A phenylalanine sat on one of the target's strands, in a site otherwise rich in serine, asparagine and glutamine. The target was the DUF4251 domain-containing protein from Flavobacteriaceae, and the binder was a 66-residue minibinder. All structures and outcomes here were predictions from a structural model, plausible but never verified by measurement.

Target sequence: MKTKLITTMVCLLITSILCGQTKAEERIIKEQSSEKQYLKIKEMVNSGAFRVDVKFVQPMGGSSINRYGDGYYLKISSKTVECNLPYFGEVHTSGYGNGRGIVLDATYENYEVNCKDKKQKIVIKFKANNELENYDIILTVFKNGNSSFSVQSINRNTISYSGKISSIS

Starting binder: SAEYERRKARLTERNGRIMKRLQRRLDRARKRGDRKLAKRVKKRMMFTNMDFLGNLANLSDEYGVQ

A model of the two together, with the target as the first chain:
């Protein structure tokens, strides 16, 4: 009777240990996959040639707006930034507000890349201008390729965008 | 799905609460003339929104929502 009970308890303990090893192996595989994703993103950003296709627009103080498939984007290539972005918010010094989007095709300035390796994200900052306004842009890229960026101008309320990053071929 | 809409609403509500708190902090900093604190709070509000949008995009990916 006691021998059968001891054998049963040992079998339960072995089964529990094997289940724990399987969970630990799954965690290691997920961590290695996560690091591979992040390395791919770092390579894409370091290439200096990528685009973010916009899905969500977040006006300051407002609700998010889904603009997926409407052709809005932010593109970095060589030493240039190109974008076509919708705008929703107050315009402080220009004559017109909500209908005027943000369009850039310019050489960027003060381009900074900060890799937050522990958080597996990359923060990119730069300045750019068109004939109308000067913009400060901060872009955050996550390991899964989802990206968010803000566009700041003295003439407008800050606005944020999100979407998916991809390489430029 | 109903689960996606509930989780989206929760993320949106949480972000709204954080942004309201930060707006009050910004207003107080401006009233005191504390330009350095006002700058820091505006920066935190900006990153808060960017993080929210990232989380929203991740949620839509999880449920296959366009």
């Amino acid at each position: 009777m006691k021998t059968k009970l001891i054998t049963t308890m040992v079998c339960l303990l072995i089964t529990s240990i094997l289940c724990g090893q399987t969970k630990a192996e799954e965690r290691i595989i997920k961590e290695q996959s996560s690091e591979k994703q992040y390395l791919k993103i770092k390579e894409m950003v370091n290439s200096g040639a990528f685009r973010v296709d916009v899905k969500f627009v977040q006006p300051m103080g407002g609700s998010s707006i889904n603009r997926y498939g409407d052709g809005y984007y932010l593109k970095i290539s060589s030493k240039t930034v190109e974008c076509n972005l919708p705008y929703f918010g107050e315009v402080h010094t220009s004559g017109y507000g909500n209908g005027r989007g943000i369009v850039l095709d310019a050489t960027y300035e003060n381009y900074e890349v900060n890799c937050k390796d522990k958080k597996q994200k990359i923060v990119i900052k730069f300045k750019a201008n068109n004939e109308l306004e000067n913009y400060d842009i901060i872009l955050t890229v996550f390991k899964n390729g989802n990206s968010s960026f803000s566009v700041q101008s003295i003439n407008r309320n800050t606005i944020s965008y999100s979407g998916k990053i991809s390489s430029i071929s | 799905s109903a689960e996606y809409e509930r989780r989206k609403a929760r993320l949106t509500e949480r972000n709204g609460r954080i942004m309201k708190r930060l707006q009050r902090r910004l207003d107080r900093a401006r009233k005191r003339g504390d330009r350095k604190l006002a700058k820091r709070v505006k920066k935190r509000m900006m990153f808060t929104n960017m993080d929210f949008l990232g989380n929203l995009a991740n949620l839509s990916d999880e449920y296959g929502v366009q």

The binder laid its second helix across the target's strands, with its L56 against that phenylalanine, target F56. Binder M46, F47 and M50 gathered around target I138. Farther along, binder N58, S60 and D61 made polar contacts, and the tail reached target K55, N66 and Y68. This design was the first lead.

The first variant carried L53Q, replacing a leucine that rested against target Q58, S160, Y161 and S162. For this variant, the interface was predicted to bind worse. No reliable pose emerged, so the new contacts were unknown. A polar amide may have been a poor substitute for a hydrocarbon side chain lying against the strands.

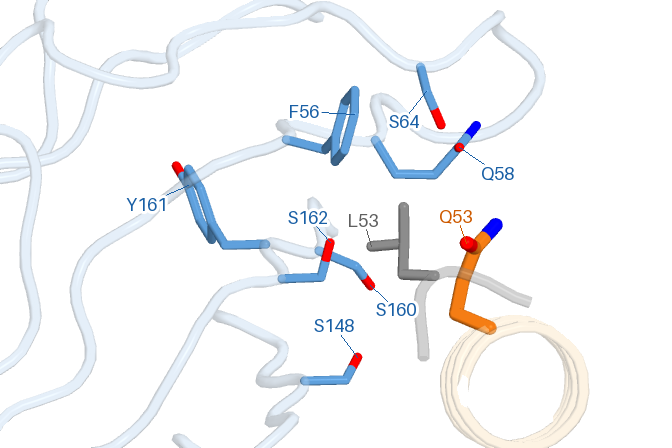
L53Q near target F56, Q58 and S160 to S162, with the old side chain gray, the new one orange and target residues blue. Here and below, any dashes link polar atoms that lie close in one sampled model; some don't hold up in repeat predictions, and the text doesn't count them.

D51R and L53M came together. Binder D51 had no lasting target contact, while L53 lay against target Q58 and S160 to S162. With this pair, the binder was expected to bind less tightly. Its placement was again uncertain, and the charge reversal could not be separated from the more flexible methionine.

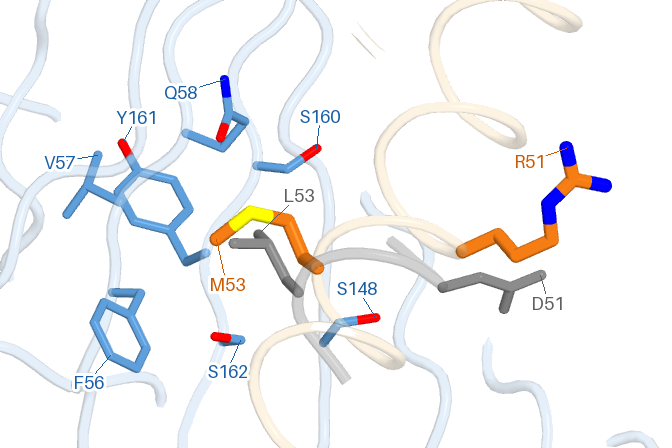
L53M and D51R near target F56, Q58 and S160 to S162.

D61N altered an aspartate that hydrogen-bonded to target N146 and formed a salt bridge with target K164. It appeared to impair predicted binding. There was no trustworthy pose, but asparagine keeps roughly the same shape without the charge, so losing the attraction to the lysine was the likely cause.

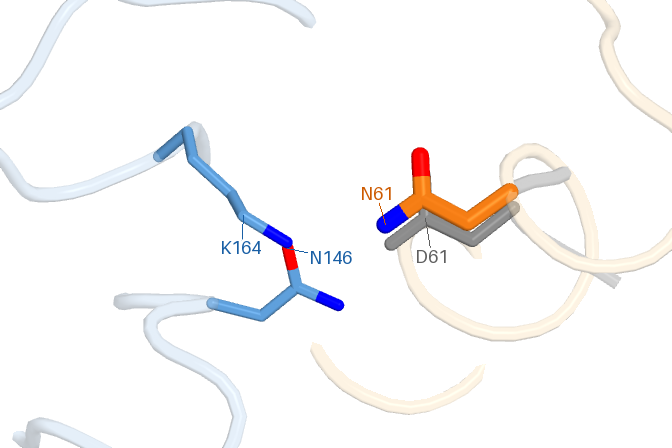
D61N laid onto the earlier design's pose, beside target N146 and K164.

L53I changed the leucine over target Q58 and S160 to S162, and N55A changed an asparagine with no regular partner. Under these changes, the modelled interface became much stronger, and the variant became the current lead. Binder I53 kept the leucine's contacts, reached target F56 and added a backbone hydrogen bond to target S162. Binder M45, M46 and N49 gained contacts with target M60, T158 and the P59 backbone, respectively. Isoleucine branches close to the backbone, which may have seated the helix better. A55 still had no partner, though alanine favors helices and could have shared the credit.

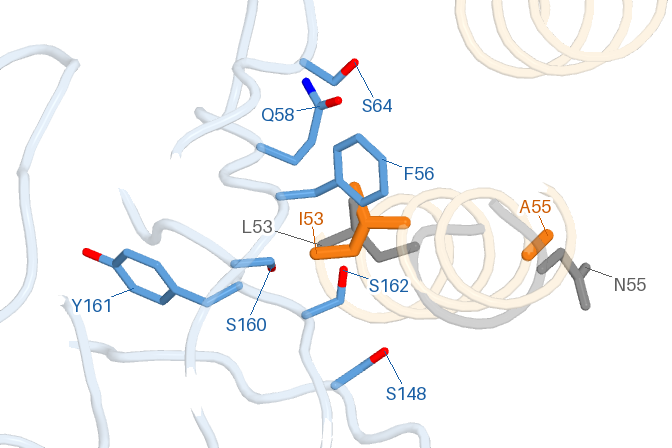
L53I and N55A near target F56, Q58 and S160 to S162.

M46Q replaced a methionine touching target S150, Q152 and T158, while I53L replaced the isoleucine spanning target F56, Q58 and S160 to S162. Here the changes lowered predicted binding sharply. Binder Q46 kept its neighbors and added a hydrogen bond to target S150, but L53 lost target F56 and the backbone bond to S162. Since A55 was still present, this hinted that isoleucine mattered, although M46Q clouded the comparison.

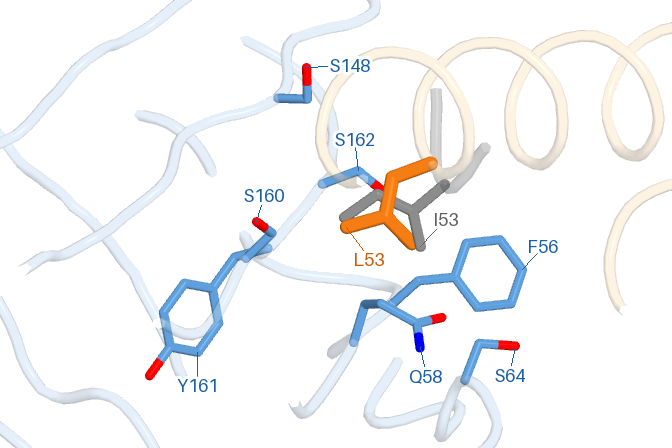
I53L beside target F56, Q58 and S160 to S162.

I53L was then paired with N58T, at an asparagine that hydrogen-bonded to target N144 and N146. For this variant, the computed interface bound far worse. Binder T58 kept both bonds and L53 kept the backbone bond to target S162, yet L53 again missed target F56. Binder contacts with target P59 and M60 also disappeared. The leucine was the common suspect in both variants, though neither isolated it.

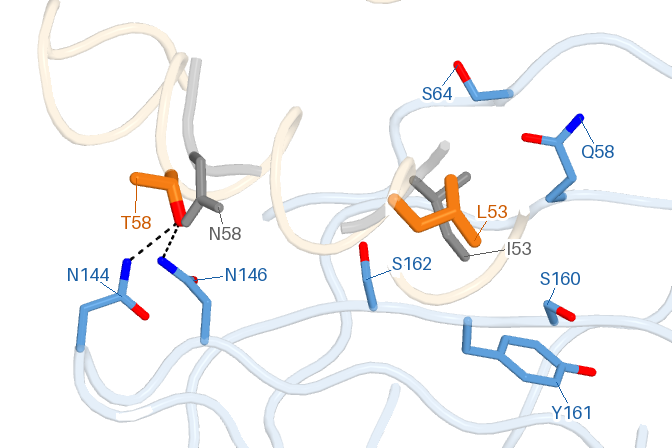
I53L and N58T with target Q58, N144, N146 and S160 to S162.

N58H and S60G changed two polar residues: binder N58 bonded to target N144 and N146, and binder S60 bonded to target K55 and touched F56. With both, the binder was expected to bind much less tightly. The model could not place it with confidence. Glycine removes the hydroxyl and tends to loosen helices, while histidine may have fitted the asparagine pair poorly.

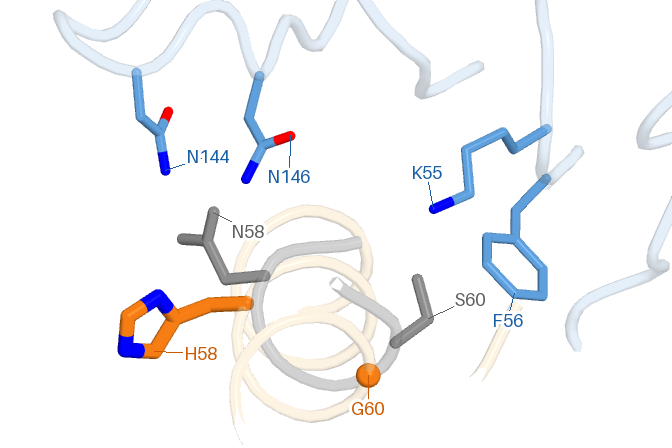
N58H and S60G near target K55, F56, N144 and N146.

N49L removed an amide that lay against target Q58 and bonded to the P59 backbone, and N58T again replaced the partner of target N144 and N146. The combination appeared to impair modelled binding. Binder L49 touched target Q58 and M60 without the hydrogen bond, T58 bonded only to target N146, and binder K43 came near the like-charged target K125. Any of these could have contributed.

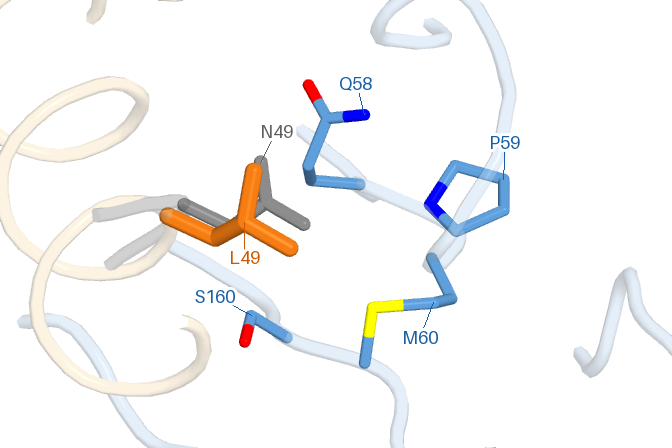
N49L beside target Q58, P59 and M60.

A57L enlarged an alanine that touched only target N146. Under A57L, the predicted interface became stronger, and this variant took over as the current lead. The leucine retained target N146 and extended to K55, F56, S162 and G163. It probably filled space the methyl group had left empty, since a glycine such as target G163 leaves room for a neighbor's side chain.

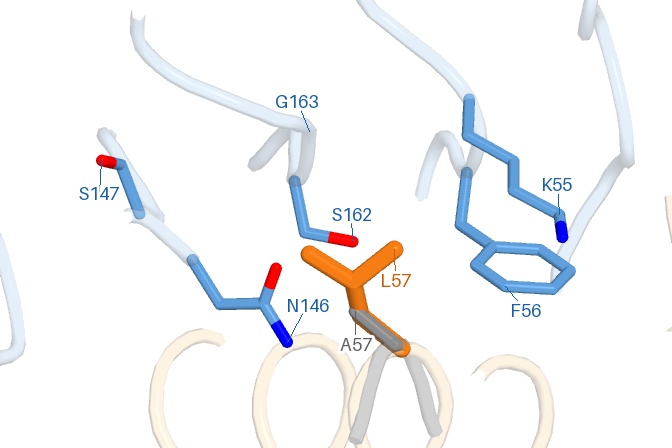
A57L among target K55, F56, N146, S162 and G163.

N15H changed a first-helix residue with no consistent target contact, and G54I changed a glycine that only grazed target S162. Here the pair raised computed binding, and both were carried into the current lead. Binder I54 settled against target F142, N146, S147 and S148, whereas H15 merely brushed target Q58. Binder N49 also gained a bond to the target M60 backbone. The new nonpolar packing was the likelier source of the gain, but neither change was tested alone.

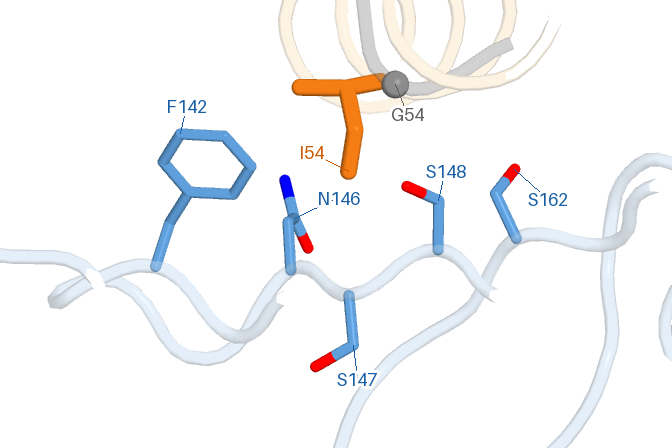
G54I beside target F142 and N146 to S148.

N49D altered the residue touching target Q58 and bonding to the P59 and M60 backbone, while I54T altered the one covering target F142 and N146 to S148. For this variant, the interface was predicted to bind about the same, so the current lead stayed. Binder D49 kept only target Q58. Binder T54 kept target F142 and hydrogen-bonded to S148, as binder M50 lost its backbone bond to that serine. The new bond may have offset some of the losses.

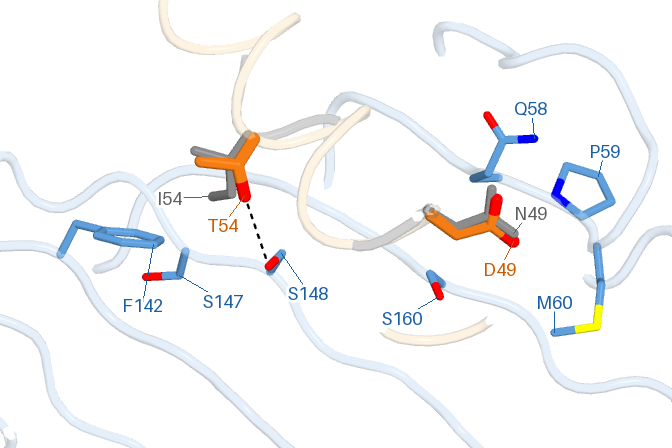
I54T and N49D near target Q58, P59, M60, F142 and S148.

N49Y put a ring in place of the amide bonded to the target P59 and M60 backbone, and L57A shortened the leucine touching target K55, F56, N146, S162 and G163. With these changes, the binder was expected to bind far less tightly. Binder Y49 bonded to target Q58 instead, and A57 reached only target N146. A new salt bridge from binder D51 to target K121 came with lost contacts at target M60, S150 and T158. Undoing the leucine's earlier gain probably explained part of the drop.

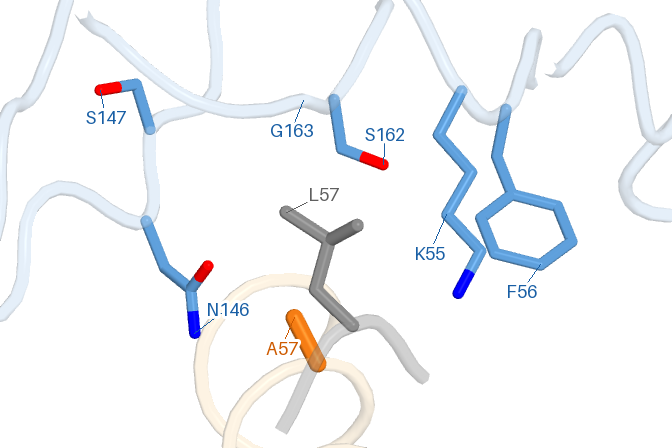
L57A among target K55, F56, N146, S162 and G163.

I53K placed a charge where isoleucine spanned target F56, Q58 and S160 to S162. Alongside it, Q66L changed the binder's last residue, which bonded to target N66 and Y68. Together they appeared to impair predicted binding severely. Binder K53 touched only target Q58, and L66 stayed against target Y68 without hydrogen-bonding to it. A charged, flexible side chain probably suited the middle of the interface poorly, though the tail change may have added to the loss.

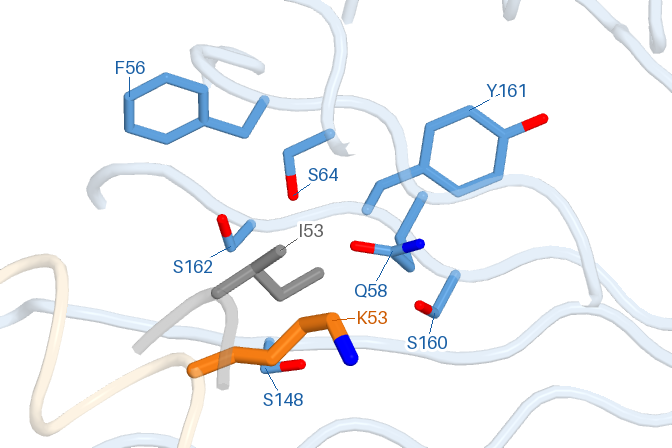
I53K beside target F56, Q58 and S160 to S162.

M46W enlarged the residue over target S150, Q152 and T158, and N49Q lengthened the amide bonded to the target P59 and M60 backbone. Under this pair, the modelled interface became much weaker. Binder W46 added target I138 and a bond to S150, while Q49 bonded to the target G61 backbone instead. However, binder M45, F47 and M50 each lost a contact, suggesting that the larger side chains displaced their neighbors.

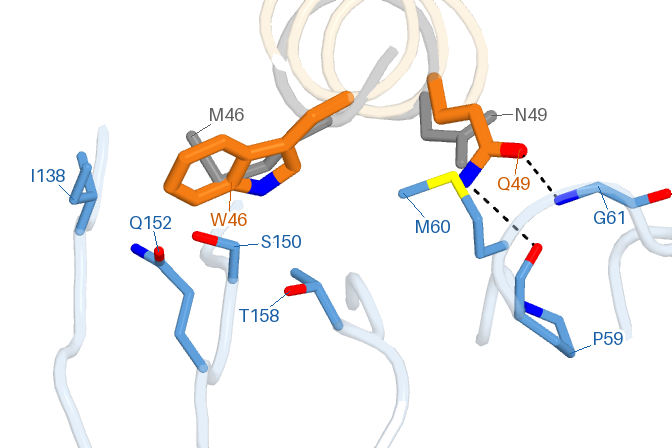
M46W and N49Q with target P59 to G61, I138, S150, Q152 and T158.

F52V shrank a ring that only skimmed target Q58 and S64. Here the change kept predicted binding roughly steady, and it was not carried forward. Binder V52 rested against target Q58, while binder F47 lost target I138. The ring had apparently contributed little.

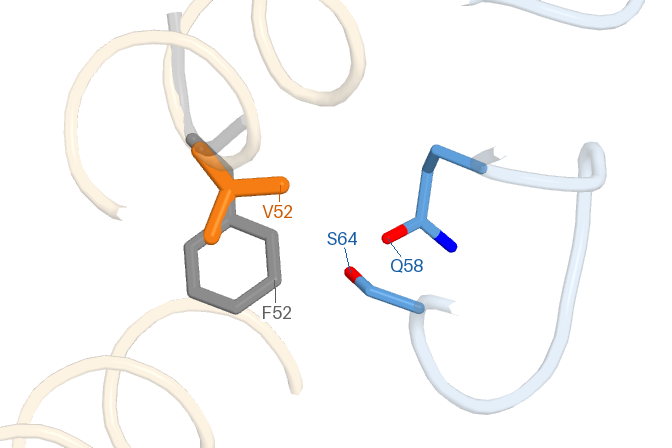
F52V beside target Q58 and S64.

F52Y added a hydroxyl to that same ring, and L56F enlarged the binder leucine lying against target F56. For this variant, the computed interface bound much worse. Binder Y52 touched target Q58, and the binder's new phenylalanine met target F56 and S64. Hydrogen bonds to target M60 and S148 were lost, as was the contact between binder I53 and target S160. The added bulk may have shifted the helix.

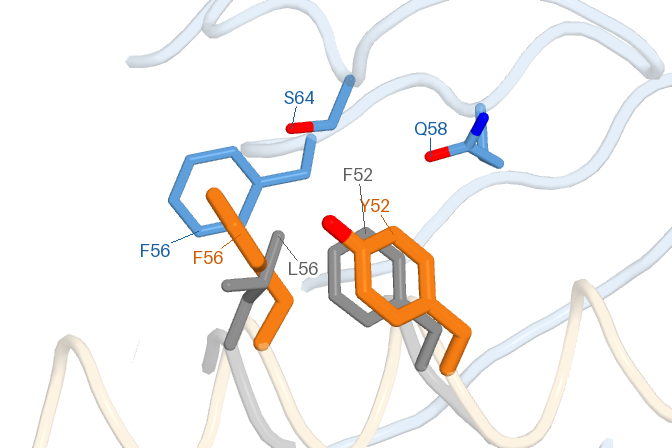
L56F and F52Y near target F56, Q58 and S64.

I53Y replaced only the isoleucine over target F56, Q58 and S160 to S162. With I53Y, the binder was expected to bind less tightly. The tyrosine retained just target Q58, and binder M45, M46 and N49 each lost a contact. The ring was probably too large for the space that compact isoleucine occupied.

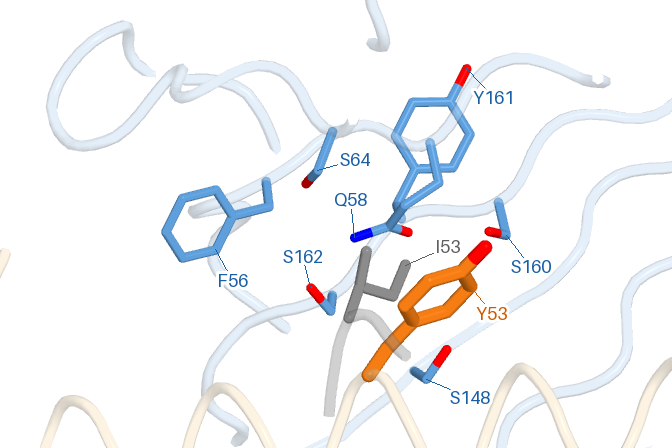
I53Y beside target F56, Q58 and S160 to S162.

F52L changed the ring skimming target Q58 and S64, and D61P replaced the aspartate paired with target N146 and K164. The two appeared to impair predicted binding. Binder L52 hardly reached target Q58, P61 had no stable partner, and binder V65 lost its backbone bond to target K55. Proline both removes the charge and disrupts helices, which made it the likelier cause, consistent with D61N.

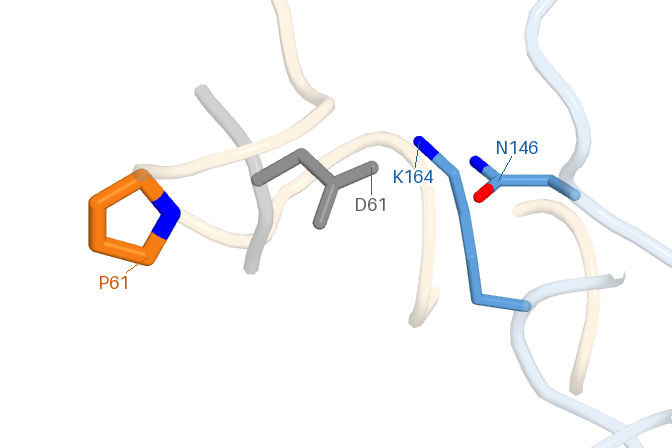
D61P beside target N146 and K164.

The best design overall carried N15H, L53I, G54I, N55A and A57L. It was predicted to bind far better than the start, with a confidently modelled interface.

Final binder: SAEYERRKARLTERHGRIMKRLQRRLDRARKRGDRKLAKRVKKRMMFTNMDFIIALLNLSDEYGVQ

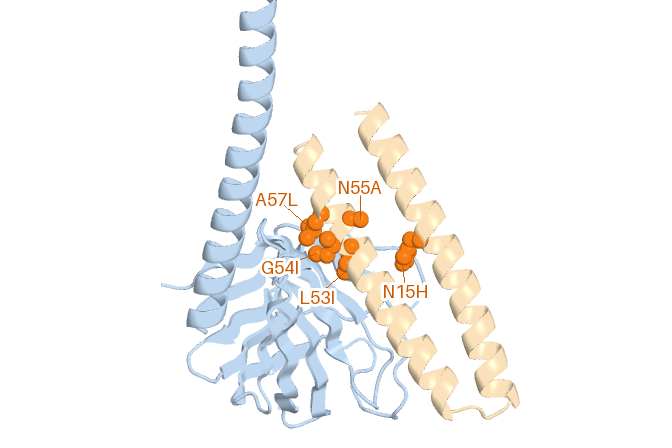
The final complex, with the target pale blue, the binder pale orange and side chains that differ from the start as orange spheres.

The predictions favored a helix carrying medium-sized aliphatic side chains against the target's strands. Binder position 53 did best as isoleucine, reaching target F56, and position 57 as leucine, filling the space by target G163. Position 54 accepted isoleucine against target F142, or threonine in one paired change. Binder M46, F47 and M50 covered the region around target I138 and S150, though none was varied alone.

Around this core, the predictions favored a negative charge at binder position 61 facing target K164. The lead also kept short polar side chains at positions 49, 58 and 60, for the target P59 and M60 backbone, N144 and N146, and K55, respectively. Position 52 tolerated valine. The predictions argued against glutamine, lysine or tyrosine at position 53, against removing the charge at 61 and, on the weaker evidence of paired changes, against large rings at 46, 49 or 56 and glycine at 60.